The binder, a nanobody, covered a helical surface of its target, a bacterial four-helix bundle protein, where charged and polar side chains surround a nonpolar patch.

Target sequence: MTTSKYDLEDRAFNFAADVRLFCKNLTKSLINMDDIKQVIRSSGSVGANYIEANEPLGAKDFKMRLKIARKEAKESRYWLKLIKISSEIEEVNKIEELIQEATELNKILSSIINKAKD

Starting binder: EVQLLESGGGLVQAGDSLRLSCAASGRTSSINTSGWFRQAPGKEREFVAAIIWILGSTYYADSVKGRFTISRDNAKNTVYLQMNSLKPEDTAIYYCAAREFMNPRYIGQPSYMDYWGQGTQVTVSS

Here is the predicted structure of the unmutated complex.
Amino acid sequence: MTTSKYDLEDRAFNFAADVRLFCKNLTKSLINMDDIKQVIRSSGSVGANYIEANEPLGAKDFKMRLKIARKEAKESRYWLKLIKISSEIEEVNKIEELIQEATELNKILSSIINKAKD
Amino acid sequence: EVQLLESGGGLVQAGDSLRLSCAASGRTSSINTSGWFRQAPGKEREFVAAIIWILGSTYYADSVKGRFTISRDNAKNTVYLQMNSLKPEDTAIYYCAAREFMNPRYIGQPSYMDYWGQGTQVTVSS
Repeated sequence: MTTSKYDLEDRAFNFAADVRLFCKNLTKSLINMDDIKQVIRSSGSVGANYIEANEPLGAKDFKMRLKIARKEAKESRYWLKLIKISSEIEEVNKIEELIQEATELNKILSSIINKAKD
Repeated sequence: EVQLLESGGGLVQAGDSLRLSCAASGRTSSINTSGWFRQAPGKEREFVAAIIWILGSTYYADSVKGRFTISRDNAKNTVYLQMNSLKPEDTAIYYCAAREFMNPRYIGQPSYMDYWGQGTQVTVSS
């Protein structure tokens, strides 16, 4: 069974998908519309940059793409926290699950980056 | 609203096979993860197997790996649990469960499931 490389790719996809599923059910308002747009973009970018890291143009490109993916995971967490403030949330456990997953993706990506050689 | 209805339970002998079905109705487009839990008398409800709809990824409890297979029929909105080489310790009420989210980290926790079936009894005699 292929392990961490493809497991993380699937995990990043699931994160982006769950963000979309969550946002789909939000009541949109003038206050939260921009936050929603931002998290849709950033959550998709985690996986997109990780996919690019797996087909690098060189060792430097690999590490650069991972750092971008990590930035997007951090940014996704930021927007989710703002969405929690700016939106009427009926199931708080669902947005907390997403915030925790963004945190976990950041930790995983940091670990991979720290082990990667320049 | 989503309703889940299990079927296929029964009394079998050790070593036999059984196939459970879980038919979903209602707003089935809100289901992105489906799975099975079981509860033996006097024990807590425990995870058995799950499938993530769009990716087809499957997950199994260690106690059932190699013996049980979860699968799905998109056209029928139905999830199956094929149970082979059944043992007396597999005796339990089997519950179908589903959740909106796809993240597999929480599939083993009953509190994170959004929808539950009523359960079907599986009894394995020695």

Residues are numbered sequentially along each chain, without an antibody scheme. The binder's CDR3 loop made most of the initial contacts, meeting target L21, F22 and L98 as well as the charged D18, K94 and E97. Every structure, gain, loss and neutral result here was computed rather than measured. Each mutant was built on, and compared with, the best design so far, called the baseline.

## Mutant 1: L55A+Y106D

Once L55A+Y106D was introduced, the predicted interaction weakened. In CDR2, L55 had rested against target F13, which alanine no longer reached. In CDR3, Y106 had lain against target E97, and aspartate put a negative charge beside that glutamate. Lost packing and repulsion may both have contributed.

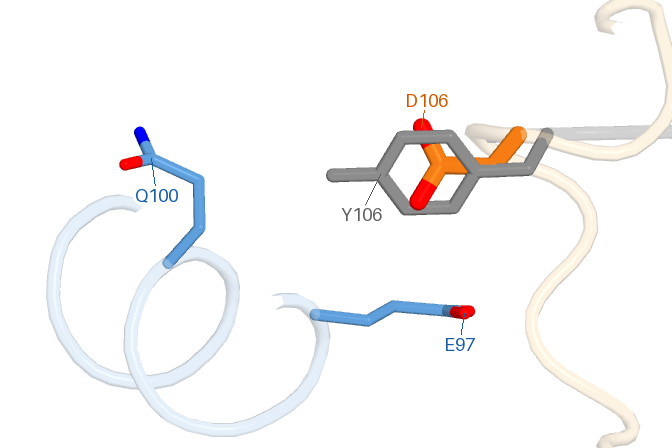
Y106D near target E97 and Q100, with the old side chain gray, the new one orange and target residues blue. Each close-up shows one of several predicted models, with close polar atoms joined by dashes; the description keeps to bonds found in a majority of the models.

## Mutant 2: I54G+F101Y

The I54G+F101Y mutant looked like a worse binder than the baseline in the predictions. Glycine gave up the marginal CDR2 contact with target F13. Tyrosine kept the neighbors of F101, target D18, L21, F22, K94, E97 and L98, but binder E100 lost its hydrogen bond to target N25. A hydroxyl may suit this partly nonpolar site poorly, or glycine may have loosened CDR2.

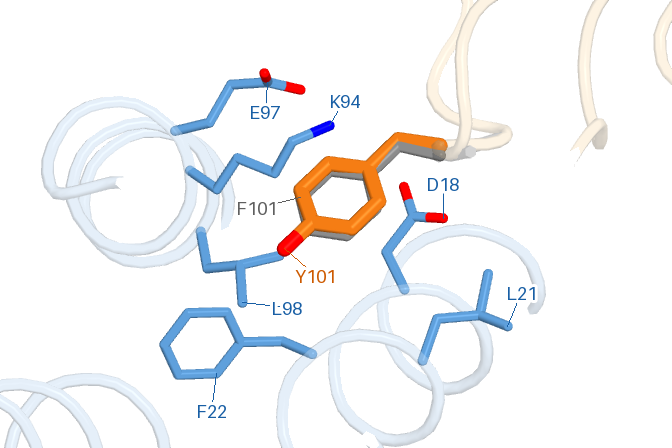
F101Y among target D18, L21, F22, K94, E97 and L98.

## Mutant 3: M102I

Introducing M102I raised predicted binding, and this mutant became the baseline. Like methionine, isoleucine lay against target N14 and A17, with a backbone hydrogen bond to D18. Both this CDR3 position and binder L55 lost contact with target F13, so the contacts alone did not explain the gain. A branched, less flexible side chain may have steadied the loop.

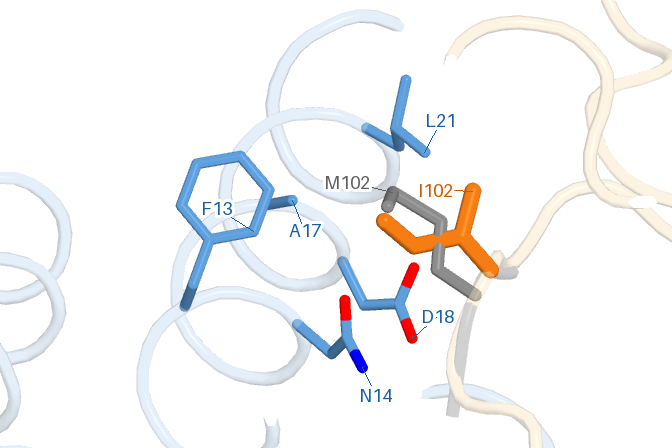
M102I beside target F13, N14, A17, D18 and L21.

## Mutant 4: R99M+F101L

With R99M+F101L included, the binder was predicted to fall far short of the baseline, and no reliable bound arrangement emerged. R99 had formed a salt bridge with target E97, while the F101 ring had spanned target D18, F22, K94, E97 and L98. Methionine lacks the charge and leucine the broad ring, so either loss could have mattered.

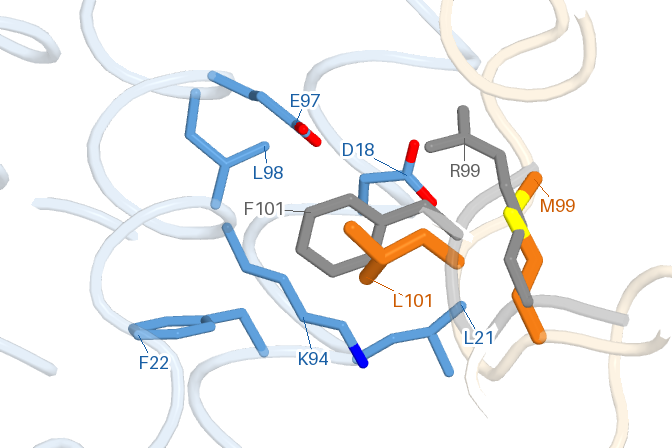
R99M+F101L with target D18, L21, F22, K94, E97 and L98.

## Mutant 5: Y106H

As for Y106H, the binder was expected to hold the target about as tightly as the baseline, which was retained. Tyrosine had lain against target E97 and hydrogen-bonded to E101. Histidine kept only the packing, suggesting that a smaller ring sufficed and the hydrogen bond was dispensable.

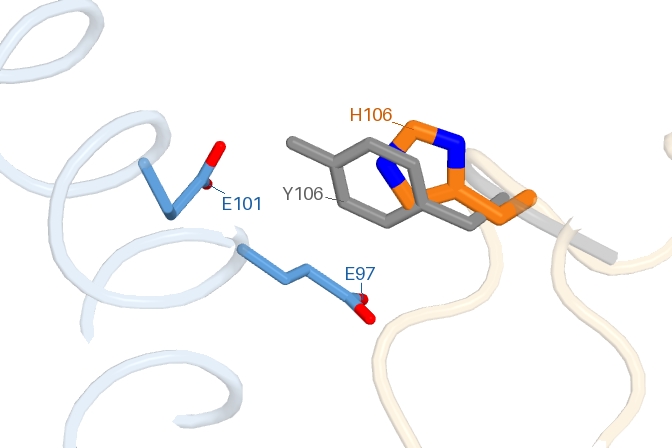
Y106H near target E97 and E101.

## Mutant 6: N32D

Once N32D was introduced, the predicted interaction weakened sharply, and the binder could not be placed with confidence. In the baseline, this CDR1 asparagine touched target L21. Aspartate is nearly the same size, so the likely cost was a charge partly shielded from water against a nonpolar side chain.

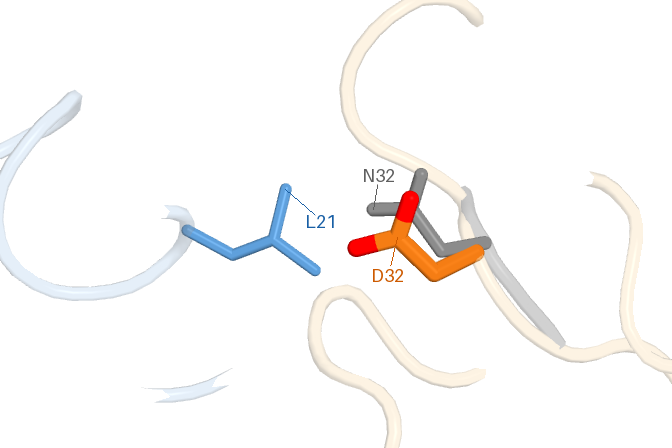
N32D beside target L21, with the mutant laid onto the earlier design's pose.

## Mutant 7: R99L

The R99L mutant looked like a far worse binder than the baseline in the predictions. The salt bridge to target E97 gave way to a glancing contact with target K94, and binder F101 also lost contact with E97. This single mutation suggested that arginine both paired with the acid and helped seat the nearby ring.

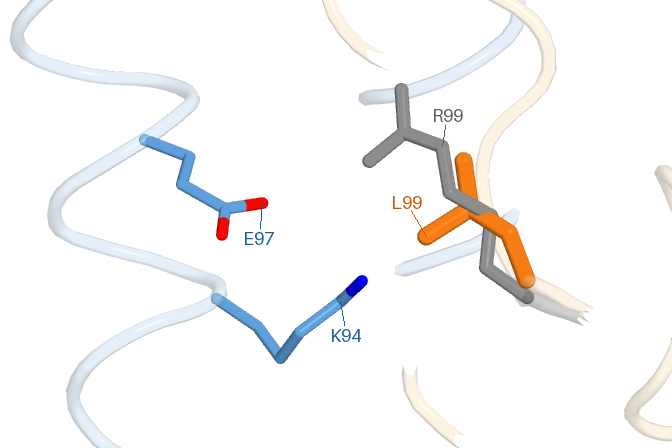
R99L near target K94 and E97.

## Mutant 8: I102Y

Introducing I102Y greatly lowered predicted binding. Tyrosine kept the contacts with target N14 and A17 and the backbone hydrogen bond to D18, and added packing against D18 and L21. Binder L55 regained target F13, while binder N32 lost L21. More contact did not mean a better fit: the bulky ring may have crowded a site that accommodated methionine and isoleucine.

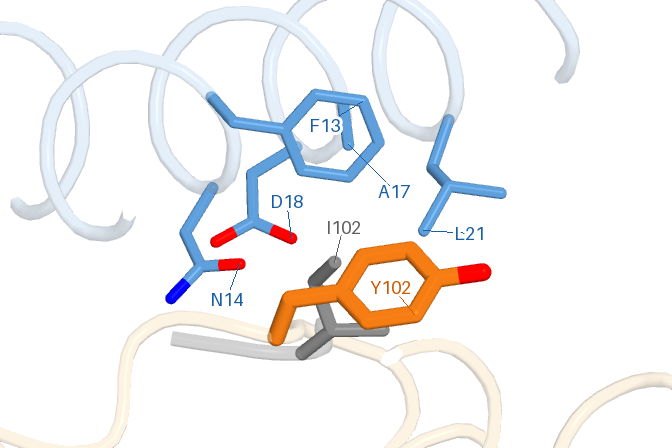
I102Y beside target F13, N14, A17, D18 and L21.

## Mutant 9: R99G+F101Y

With R99G+F101Y included, the binder was predicted to underperform the baseline by a wide margin, and its placement became uncertain. Glycine removed the side chain that paired with target E97, while tyrosine added a hydroxyl to the ring beside target F22 and L98. Given the R99L result, losing arginine could have been enough, leaving tyrosine's share unknown.

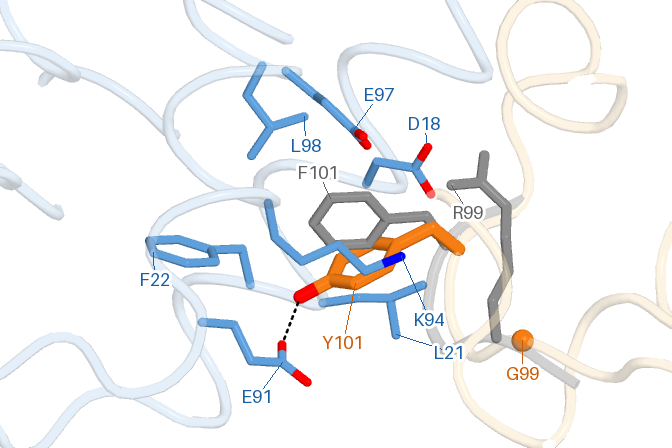
R99G+F101Y with target D18, L21, F22, E91, K94, E97 and L98.

## Mutant 10: I102V+Y106I

In the case of I102V+Y106I, the modelled binder held the target more loosely. Valine kept target N14 and the backbone bond to D18 but no longer reached A17. Isoleucine at 106 still lay against target E97, but the hydrogen bonds to target E101 from this position and from binder N103 disappeared. Valine may have been too short, though the two effects could not be separated.

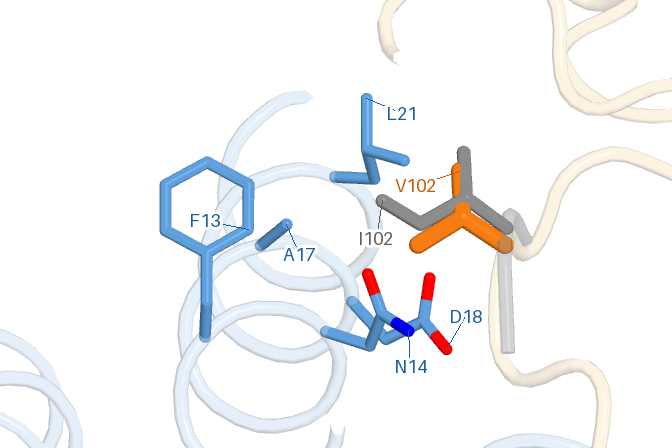
I102V beside target F13, N14, A17, D18 and L21.

## Mutant 11: E100W+D114H

Once E100W+D114H was introduced, the predicted interaction strengthened, and both CDR3 mutations were carried forward. In the baseline, E100 had only rested against target K94, whereas tryptophan covered F22, N25 and K94. D114 had formed a salt bridge with target K94 but sat near the like-charged E91. Histidine instead lay against K94 and hydrogen-bonded to E97.

The binder also shifted: its R27 hydrogen-bonded to the backbone of target N25, its I102 reached target L21, and its E1 approached the like-charged target E90. Broader packing and the removal of acids from an acid-rich surface probably outweighed the lost salt bridge, though neither mutation could be credited alone.

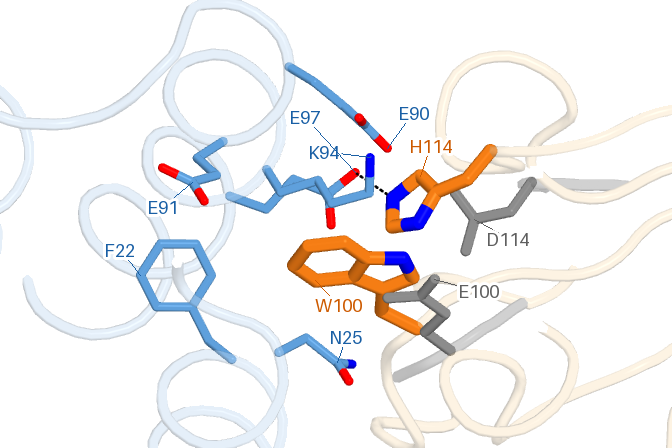
E100W+D114H with target F22, N25, E90, E91, K94 and E97.

## Mutant 12: S30R+L55I

The S30R+L55I mutant looked neither better nor worse than the baseline in the predictions, and was not kept. In CDR1, S30 had grazed target N25, whereas arginine lay against it and formed a salt bridge with target E90. Binder S29 gained hydrogen bonds to N25 as binder R27 lost its own. Neither residue at 55 made steady contact. The new salt bridge may have been too exposed to add much.

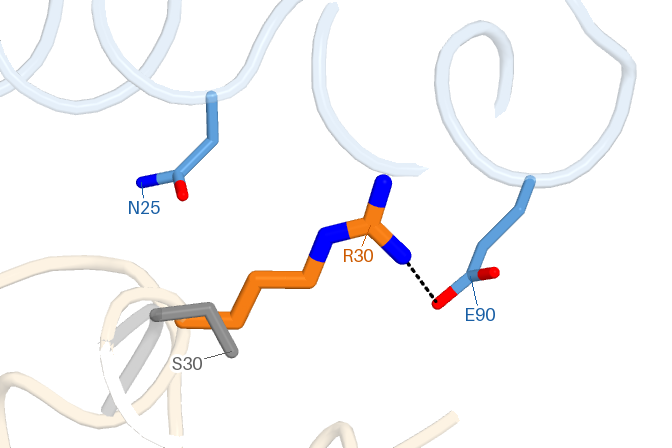
S30R near target N25 and E90.

## Mutant 13: W53F+Y112H

Introducing W53F+Y112H raised predicted binding, and this mutant became the baseline. In CDR3, histidine kept the packing of Y112 against target E97 and added a hydrogen bond to it. Binder S30 gained a backbone hydrogen bond to target N25, while binder Y115 lost its bond to target E90. The new bond to E97 was a plausible cause, but W53F could have acted indirectly, although neither ring at that CDR2 position steadily touched the target.

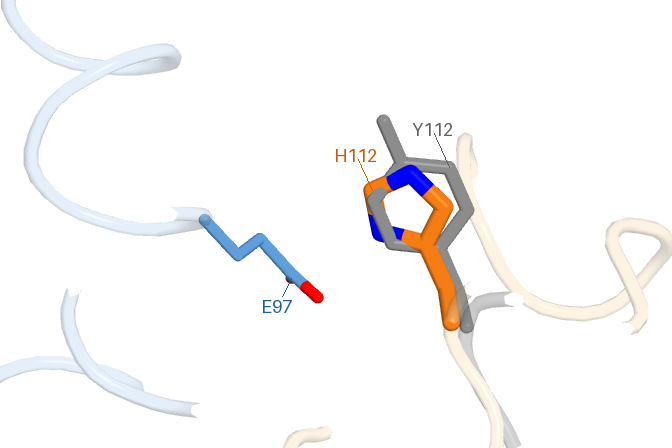
Y112H beside target E97.

## Mutant 14: W100E+R105G

With W100E+R105G included, the binder was predicted to underperform the baseline. Glutamate hydrogen-bonded to target N25 and formed a salt bridge with K94, but gave up the tryptophan's contact with F22. Binder S30 also lost its bond to target N25, and binder I102 its contact with L21. In CDR3, R105 had lain against target R11 despite their like charges, and glycine abandoned that contact. Lost packing at either position may have outweighed the better charge pairing.

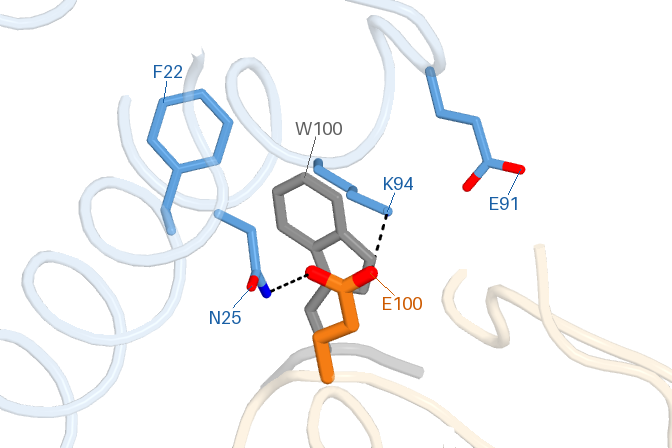
W100E with target F22, N25, E91 and K94.

## Mutant 15: S30K+R105A

As for S30K+R105A, the modelled binder held the target more loosely, and the baseline stood. Lysine traded the backbone hydrogen bond to target N25 for a salt bridge with E90. Alanine only brushed target M1 and R11, while binder Y106 gained packing against target E101. Both mutants lacking R105 fared worse, hinting that its packing was useful, but each carried a second mutation.

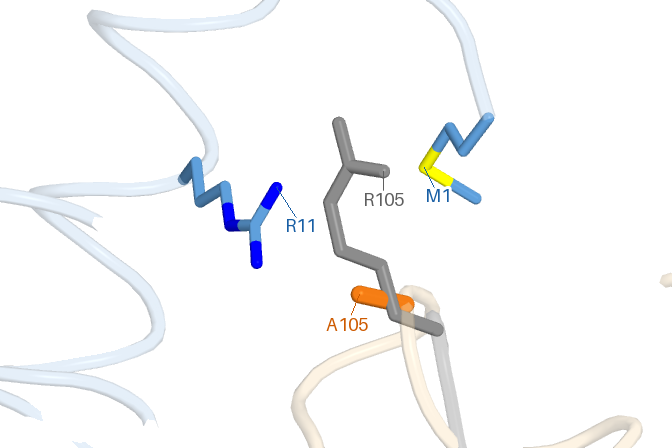
R105A near target M1 and R11.

## What the target wanted

The best design was mutant 13, carrying W53F+E100W+M102I+Y112H+D114H. It was predicted to bind far better than the starting nanobody, with a confidently modelled interface.

Final binder: EVQLLESGGGLVQAGDSLRLSCAASGRTSSINTSGWFRQAPGKEREFVAAIIFILGSTYYADSVKGRFTISRDNAKNTVYLQMNSLKPEDTAIYYCAARWFINPRYIGQPSHMHYWGQGTQVTVSS

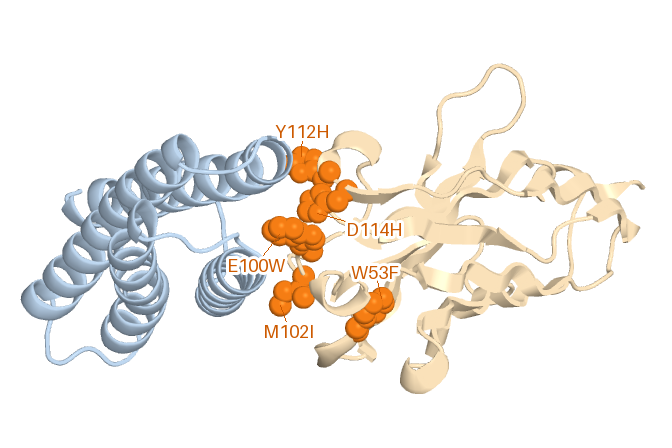
The final complex, with the target pale blue, the binder pale orange and side chains that differ from the start as orange spheres.

The predictions favored an interface carried by CDR3. Single mutations gave the clearest preferences: arginine at binder position 99 to pair with target E97, a medium-sized branched isoleucine at 102 beside target A17 and L21, and neutral asparagine at CDR1 position 32 against L21.

Paired mutations suggested broad aromatic side chains at 100 and 101, tryptophan and phenylalanine, over target F22 and K94, with histidines at 112 and 114 against target E97 and K94, respectively. Position 106 accepted tyrosine or histidine, and the backbones of binder residues 102 and 103 hydrogen-bonded to target D18.

The predictions argued against removing R99, enlarging residue 102 to tyrosine or placing an acid against target L21, and less firmly against an acid at 106 or a shortened side chain at 105. New salt bridges from position 30 to target E90 brought no evident gain.